# A nanobody against the UPF0235 protein SYN_00105

The target, UPF0235 protein SYN_00105 from Syntrophus: MFVIPIQERKNGVSFCVHVLPRSAKCALAGAQEGALRIKLTAPPVDGKANDECLEFLAGILGVKKGQMDIISGHTSRRKIVQIMNVPREPLENRLSTLLQDKLSGKDGRKDTASGRKA

The starting nanobody: QVQLVETGGGLVQPGGSLRLSCTASGFIFRYAAMTWYRQAPGKQRELVAVIEAVLDTINYTDSVRGRFTISRDNTKNMVYLQMNSLKPEDTAVYYCNVVLNSSWGQGTQVTVSS

This is the structural model for those sequences.
């Protein structure tokens, strides 16, 4: 079941983002109320949060920042982001991966050096 | 422009090792999920490994688990694939990529044969 609605546009897709500014680091914060929640470090002044929002999203989605724009909510924490030249299904699959619980595979990075794993 | 340059391929005997390298540019590397794919002659390109940045996770396809290791160096914008205990079925052209990118580099040929 997909938790973030993706709308098809003429030459791309759009979806809703909820920005949590003034955080300690940029990070995903899950999904709620049809929006992808992201933590940003930028203050909400002079469009800095908007620039950081697009930069972070471009990175985690693997697209060029120039493919992306905020088409609604420039002064709001809830924004509509458009990505040009990306089909709906690959984006849905990527977002589903990003929103799943941390991958529990045996290949994951370990951050604990406990003797219990012997 | 996303640019991907794969190196490090070659001819090795079964049981041998190779280390592939990928230099990546044209996107924000530090947040990107980087992948290795491979394509054997007459086959479709298949995912081999993924190293996430934001999720802090790594995943492998079952046929390479325990033999291949993906890693990255964010200061050099590089991703690596260490391939150990190579088998003839690992013979393929290997490609790195960033998720959602539809363009491919030239790849690097890995041939495992006696």
């Amino acid at each position: 079941m997909f938790v973030i609605p993706i709308q098809e546009r003429k030459n791309g897709v759009s979806f809703c983002v909820h920005v949590l500014p003034r955080s300690a680091k940029c990070a995903l914060a899950g999904a709620q109320e049809g929006a992808l929640r992201i933590k940003l470090t930028a203050p909400p002044v002079d469009g800095k949060a908007n620039d950081e929002c697009l930069e972070f999203l471009a990175g985690i989605l693997g697209v060029k920042k120039g493919q992306m724009d905020i088409i609604s909510g420039h002064t709001s924490r809830r924004k509509i982001v458009q990505i040009m030249n990306v089909p709906r299904e690959p984006l849905e699959n990527r977002l589903s991966t990003l929103l799943q619980d941390k991958l529990s595979g045996k290949d994951g990075r370990k951050d604990t050096a406990s003797g219990r794993k012997a | 422009q996303v640019q991907l340059v794969e190196t490090g391929g070659g001819l090795v005997q079964p049981g041998g090792s190779l280390r592939l390298s990928c230099t990546a540019s044209g996107f924000i590397f530090r947040y990107a999920a980087m992948t290795w794919y491979r394509q054997a002659p007459g086959k479709q390109r298949e995912l081999v490994a993924v190293i996430e940045a934001v999720l802090d996770t790594i995943n492998y396809t079952d046929s390479v688990r325990g033999r291949f290791t993906i890693s990255r160096d964010n200061t050099k914008n590089m991703v690596y694939l260490q391939m150990n205990s190579l088998k003839p079925e690992d013979t393929a052209v290997y490609y790195c990529n960033v998720v959602l990118n539809s363009s491919w580099g030239q790849g690097t040929q890995v041939t495992v044969s006696s």

The site on the target includes two helical stretches, Glu52 to Leu61 and Pro90 to Asp101. Loops contribute Cys26, Gly62 to Lys64, Val86 and the tail from Lys110 to Ala118. Residues are numbered sequentially along each chain, without an antibody numbering scheme.

Every structure and every change in binding described here is computed from a modelled interface, not measured. Each round makes swaps in the template, the best binder so far, and is compared with it. The starting nanobody cannot be placed on the target with confidence, so its residues have no dependable contacts.

## The CDR loops

Round 1 puts one swap in each binding loop: p.Tyr31Ile in CDR1, p.Asp56Tyr in CDR2 and p.Val99Tyr in CDR3. Predicted affinity is lower, and the starting sequence remains the template. The variant has no reliable placement either, so contacts cannot explain the difference.

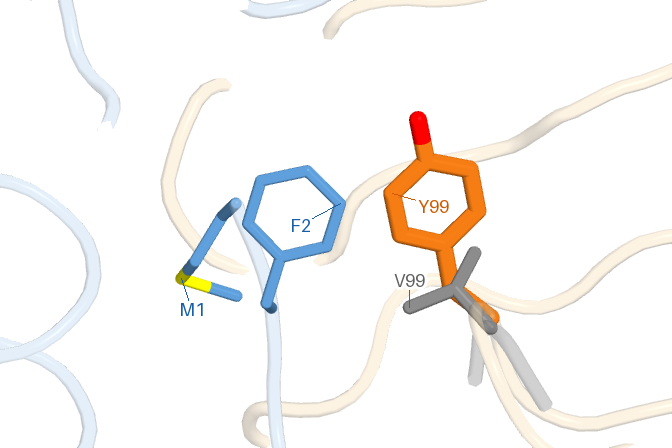
The p.Val99Tyr swap near target Met1 and Phe2, with the old binder laid onto the new pose; old side chains are gray, new ones orange and target residues blue. These views use one predicted model apiece and draw its polar contacts as dashes; the text follows the consensus of the predictions, so the two can differ.

Round 2 combines p.Arg30Ile and p.Ala33Ser in CDR1 with p.Glu52Asn in CDR2, all at positions without established partners. Predicted affinity drops. Two charges disappear, but the pose stays uncertain and neither loss can be blamed.

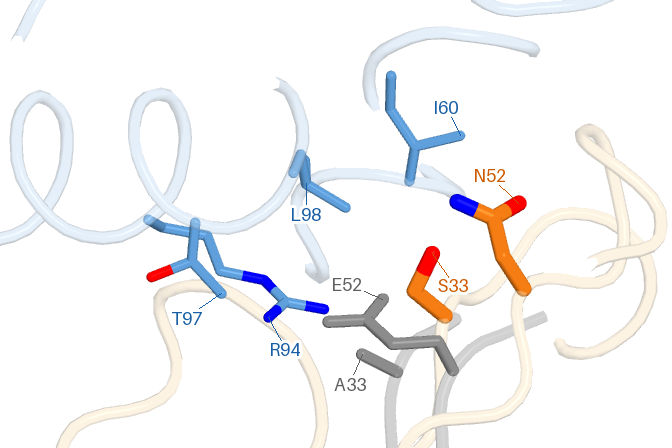
The p.Ala33Ser and p.Glu52Asn swaps with target Ile60, Arg94, Thr97 and Leu98.

In round 3, p.Ile58Lys replaces a branched hydrocarbon in CDR2 with a flexible, positively charged side chain. The result is lower predicted affinity. This swap alone is responsible, though no trustworthy interface shows why.

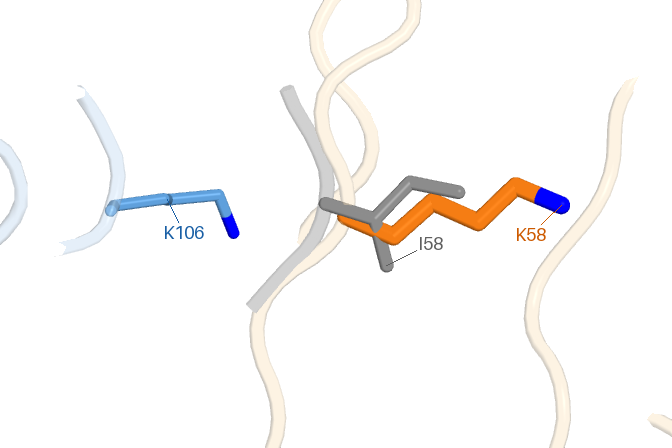
The p.Ile58Lys swap near target Lys106, with the old binder laid onto the new pose.

Round 4 tries p.Ile28Met in CDR1, keeping the position hydrophobic while removing its branch. Predicted affinity is lower. Methionine's flexibility could be a cost, but no dependable contacts support that idea.

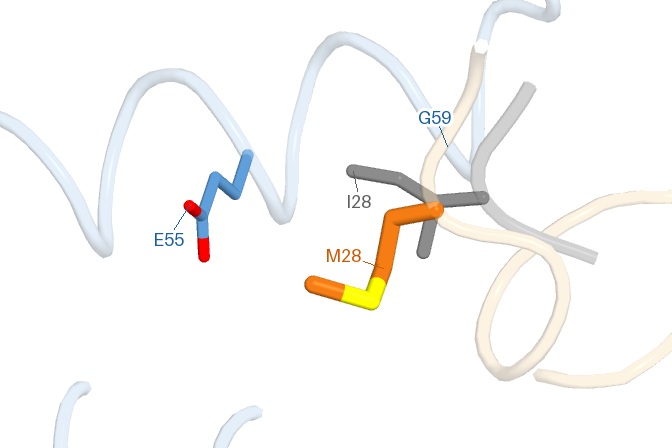
The p.Ile28Met swap beside target Glu55 and Gly59.

Round 5 brings together p.Ala33Ser in CDR1, p.Asp56Gly in CDR2 and p.Leu100Ile in CDR3. Predicted affinity falls, and the binder remains unplaced. Glycine can loosen a loop and isoleucine branches closer to the backbone than leucine, but these effects cannot be separated.

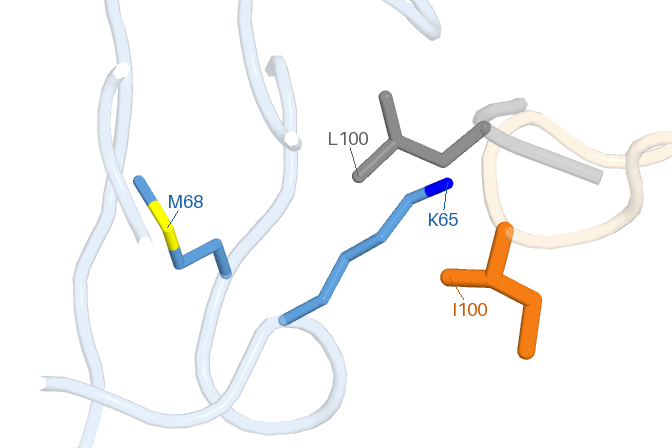
The p.Leu100Ile swap near target Lys65 and Met68, with the old binder laid onto the new pose.

Round 6 returns to CDR1 with p.Ile28Phe, introducing an aromatic ring. The variant has lower predicted affinity and no settled pose. Since methionine also loses here, hydrophobicity alone seems insufficient, and isoleucine's shape may matter.

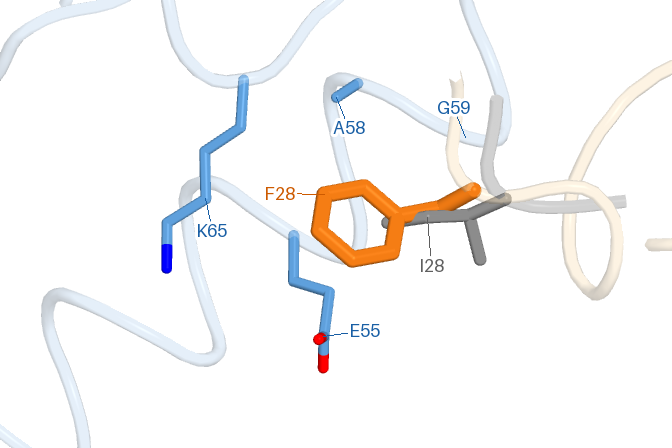
The p.Ile28Phe swap with target Glu55, Ala58, Gly59 and Lys65.

In round 7, p.Tyr31Arg trades a CDR1 ring for a charge, while p.Glu52Tyr and p.Val99Tyr add rings to CDR2 and CDR3. Predicted affinity comes out lower. Tyrosine is common in antibody interfaces, but these additions bring no credible placement.

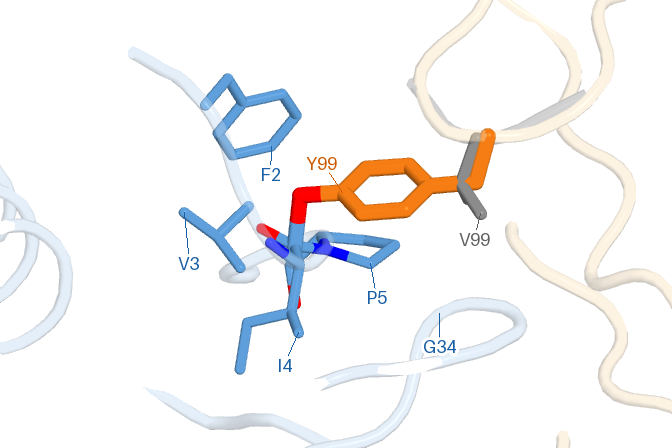
The p.Val99Tyr swap near target Phe2 to Pro5 and Gly34, with the old binder laid onto the new pose.

Round 8 pairs p.Tyr31His and p.Leu100His with p.Glu52Tyr, placing a polar ring in each loop. Again predicted affinity is lower, with no reliable contacts to account for it.

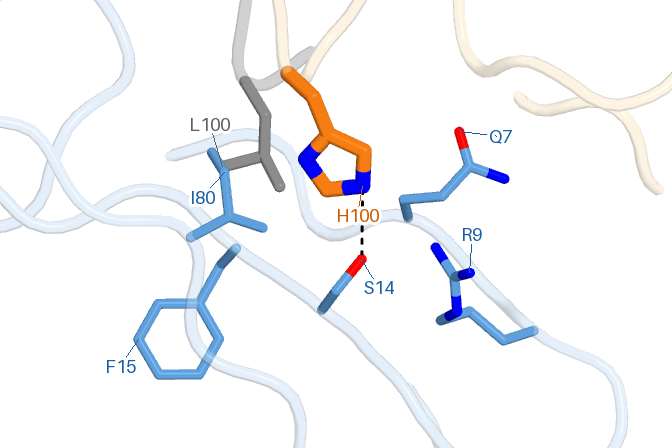
The p.Leu100His swap near target Gln7, Arg9, Phe15 and Ile80, with the old binder laid onto the new pose.

## CDR2 and its neighbouring loops

Round 9 enlarges two hydrophobic residues, through p.Ala32Ile in CDR1 and p.Val54Leu in CDR2, and makes another polar through p.Ile58Thr. Predicted affinity declines. The uncertain pose offers no structural explanation.

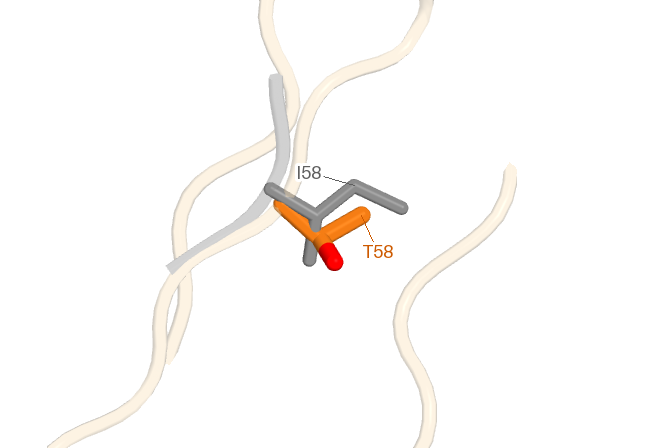
The p.Ile58Thr swap, with the old binder laid onto the new pose and no target residue close enough to draw.

Round 10 removes a CDR2 hydroxyl with p.Thr57Ala and makes CDR3 more polar with p.Val98Asn and p.Asn101Arg. The combination lowers predicted affinity. Polar groups need partners to repay the cost of leaving water, and none can be identified here.

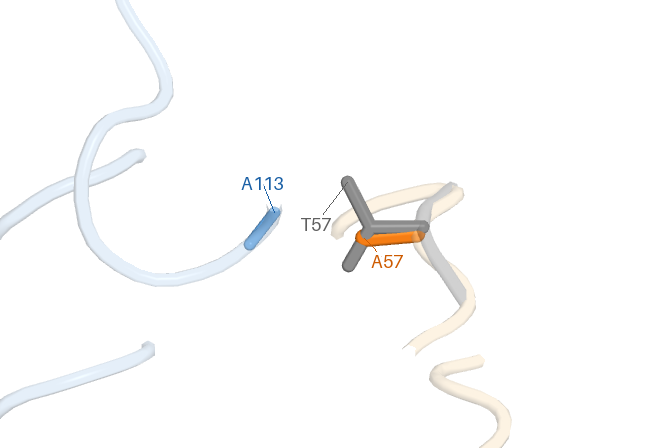
The p.Thr57Ala swap near target Ala113, with the old binder laid onto the new pose.

Round 11 tests p.Arg30Gln alone, keeping a long polar side chain in CDR1 but removing its charge. Predicted affinity is lower. The charge may be useful, although this tentative model cannot establish its partner.

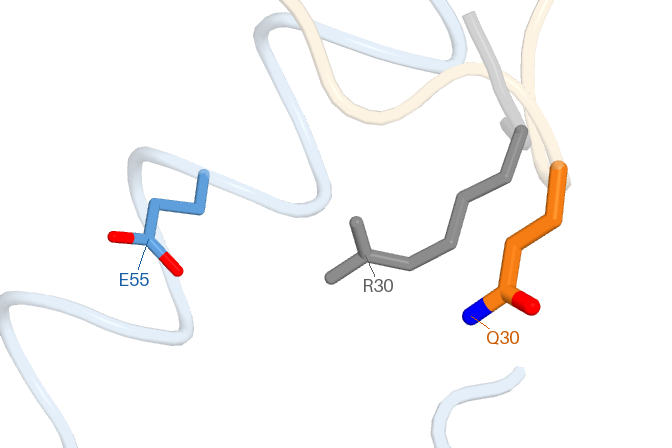
The p.Arg30Gln swap beside target Glu55.

Round 12 spans the loops with p.Ile28Leu, p.Ile51Tyr and p.Leu100Arg, each replacing an aliphatic residue of unknown role. Predicted affinity goes down. The binder's position remains doubtful, and no single swap can be held responsible.

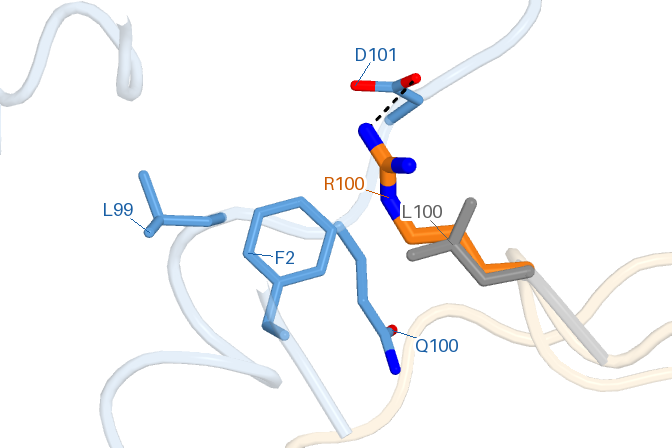
The p.Leu100Arg swap near target Phe2, Leu99, Gln100 and Asp101, with the old binder laid onto the new pose.

In round 13, p.Thr57Trp puts the largest side chain in place of a small polar one in CDR2. This gives lower predicted affinity. Crowding is conceivable, but the pose is too uncertain to demonstrate it.

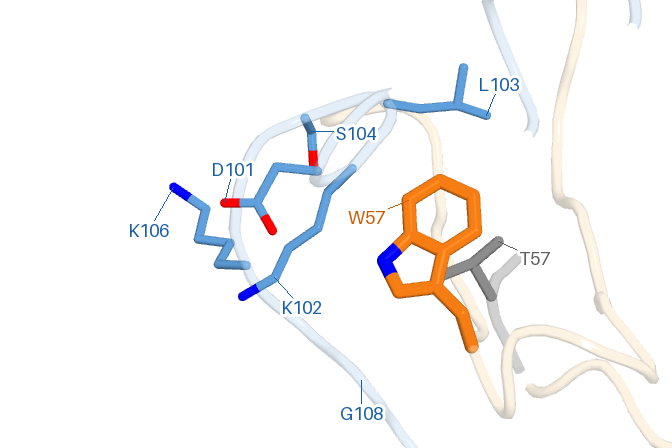
The p.Thr57Trp swap with target Asp101 to Ser104, Lys106 and Gly108.

Round 14 makes p.Asn101Asp in CDR3, preserving shape while adding a negative charge. Predicted affinity is lower, for reasons the unresolved interface does not reveal. The template is still the starting nanobody.

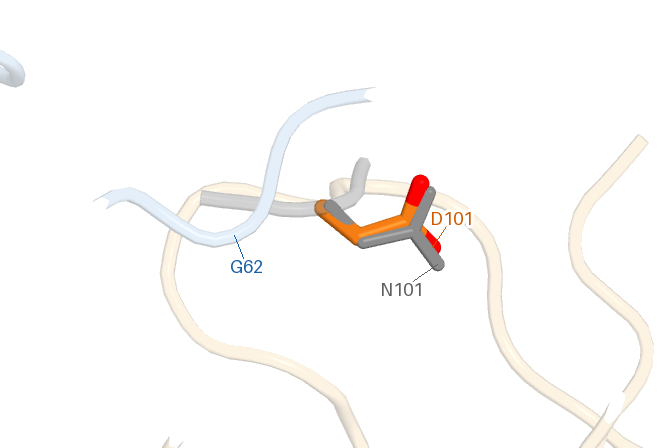
The p.Asn101Asp swap beside target Gly62.

Round 15 combines p.Phe27Leu and p.Ala32Thr in CDR1 with p.Leu55Thr in CDR2, again at positions with no assigned contacts. Predicted affinity is higher, and all three swaps enter the template.

The binder now has a credible pose. Its Thr32 hydrogen-bonds to the backbone of target Gly59, and the backbone of its Thr55 hydrogen-bonds to target Arg109. Binder Leu27 makes no consistent contact. The new bonds may help position the loops, but the credit belongs to the swaps as a group.

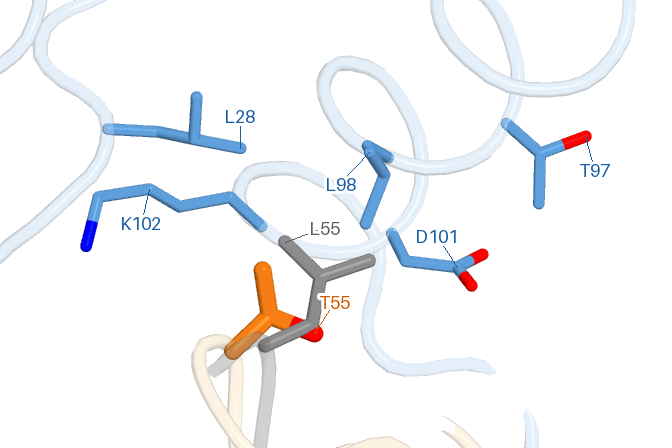
The p.Leu55Thr swap with target Leu28, Thr97, Leu98, Asp101 and Lys102.

## The target's helices and tail

Round 16 makes p.Arg30Tyr, p.Ile58Ser and p.Leu100Ile. In the template, binder Arg30 forms a salt bridge with target Glu55. Binder Ile58 rests against target Lys110 and shares a backbone hydrogen bond with Gly108, while binder Leu100 nestles against target Leu61, Val63 and Pro90.

Predicted affinity is far lower, so the template stands. The variant can no longer be placed reliably. Removing a charge pair while altering two packing side chains probably disturbs several supports at once, though their individual shares are unknown.

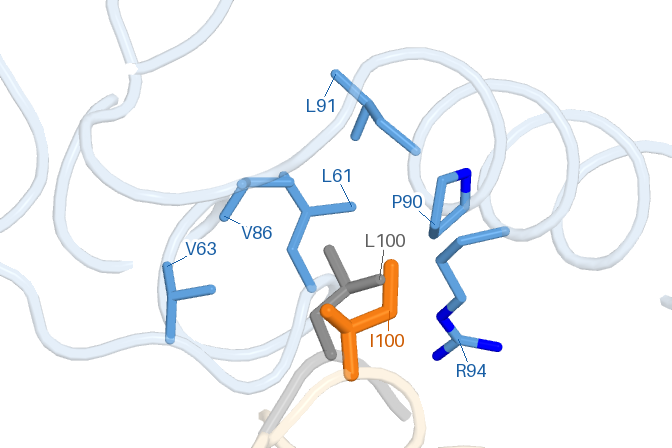
The p.Leu100Ile swap among target Leu61, Val63, Val86, Pro90, Leu91 and Arg94, with the variant laid onto the earlier design's pose.

Round 17 introduces p.Asn59Arg in CDR2, where the asparagine only grazes target Lys106 and Asp107. Predicted affinity rises, and the swap is carried forward.

Binder Arg59 forms a salt bridge with target Asp101, and the pose moves so that binder Thr55 also lies against that aspartate. Binder Ile58 loses its backbone bond to target Gly108, and binder Tyr60 loses both its backbone bond and its packing with target Asp107. Arginine's reach and charge seem to secure a grip on the helix that outweighs these tail contacts.

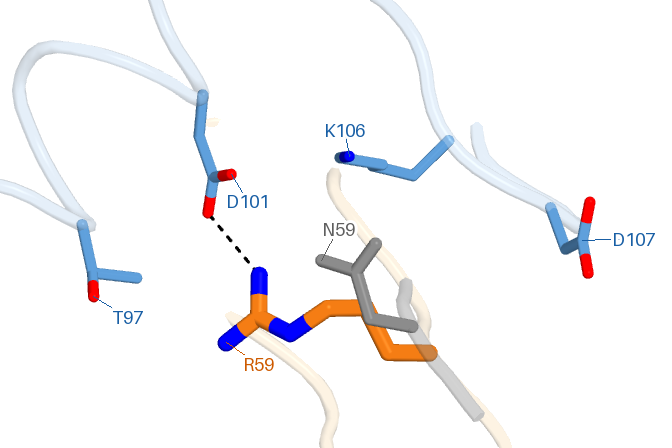
The p.Asn59Arg swap with target Thr97, Asp101, Lys106 and Asp107.

## Around target Gly59 and Gly62

Round 18 makes p.Val98Leu in CDR3, lengthening a side chain that sits against target Gly62. Predicted affinity is much higher, and this variant becomes the template.

Binder Leu98 reaches target Val63 as well as Gly62, and the pose shifts. Backbone hydrogen bonds form between binder Ala33 and target Gly59, and between binder Leu100 and target Gly62. Binder Arg59 also settles against target Thr112. In exchange, binder Arg30 loses its salt bridge to target Glu55, while binder Tyr31 gives up its packing on target Gly59 and binder Thr32 its hydrogen bond there.

One extra carbon is unlikely to explain so much through packing alone. More probably, leucine seats CDR3 so that the two backbones can pair.

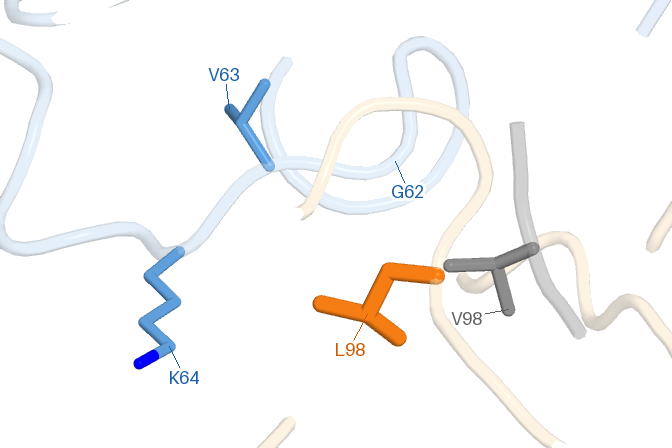
The p.Val98Leu swap against target Gly62, Val63 and Lys64.

Round 19 tries p.Tyr31Lys in CDR1. The tyrosine lies against target Cys26, Glu55 and Phe56, and its backbone hydrogen-bonds to that of target Ile60. Predicted affinity is far lower, and the tyrosine stays.

Binder Lys31 makes a salt bridge with target Glu55 but keeps none of the tyrosine's other contacts. The pose shifts, bringing binder Leu100 against target Leu61. An exposed charge pair apparently cannot replace a broad ring and a backbone bond. Isoleucine, arginine and histidine at this position also appear in variants with lower predicted affinity, although always with other swaps.

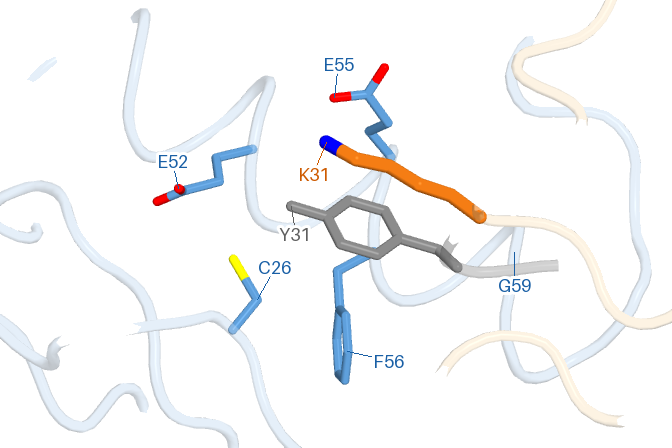
The p.Tyr31Lys swap with target Cys26, Glu52, Glu55, Phe56 and Gly59.

## The whole interface

The best design is the round 18 template, carrying p.Phe27Leu, p.Ala32Thr, p.Leu55Thr, p.Asn59Arg and p.Val98Leu. Its modelled interface is confident, and its predicted affinity is far higher than at the start.

Its sequence: QVQLVETGGGLVQPGGSLRLSCTASGLIFRYTAMTWYRQAPGKQRELVAVIEAVTDTIRYTDSVRGRFTISRDNTKNMVYLQMNSLKPEDTAVYYCNLVLNSSWGQGTQVTVSS

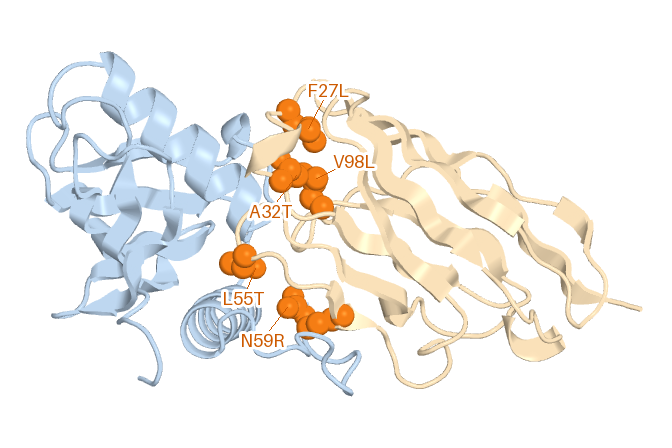
The whole final complex, with the target pale blue, the binder pale orange and side chains that differ from the start as orange spheres.

The predictions favor backbone pairing with target Gly59, Ile60 and Gly62, supplied by binder Ala33, Tyr31, Leu100 and Asn101. Around those bonds, they favor an aromatic ring at binder position 31, covering target Cys26, Glu55 and Phe56, and leucine at position 98. Binder Leu100 adds hydrophobic packing against target Val63, Pro90, Leu91 and Arg94, although no round tests it alone.

On the target's Pro90 to Asp101 helix, the predictions favor complementary charges. Binder Arg59 pairs with target Asp101, helped by a hydrogen bond from binder Thr57, and binder Glu52 pairs with target Arg94. Each of these charged binder residues also lies near a like charge, so placement probably matters. Framework Tyr60 and Arg65 hold the target's tail at Asp111, but no round swaps them.

The predictions disfavor lysine at binder position 31 and the joint replacement of Arg30, Ile58 and Leu100. More tentatively, they disfavor methionine or phenylalanine at 28, glutamine at 30, tryptophan at 57, lysine at 58 and aspartate at 101. Above all, they argue against trading close packing and backbone bonds for a lone salt bridge.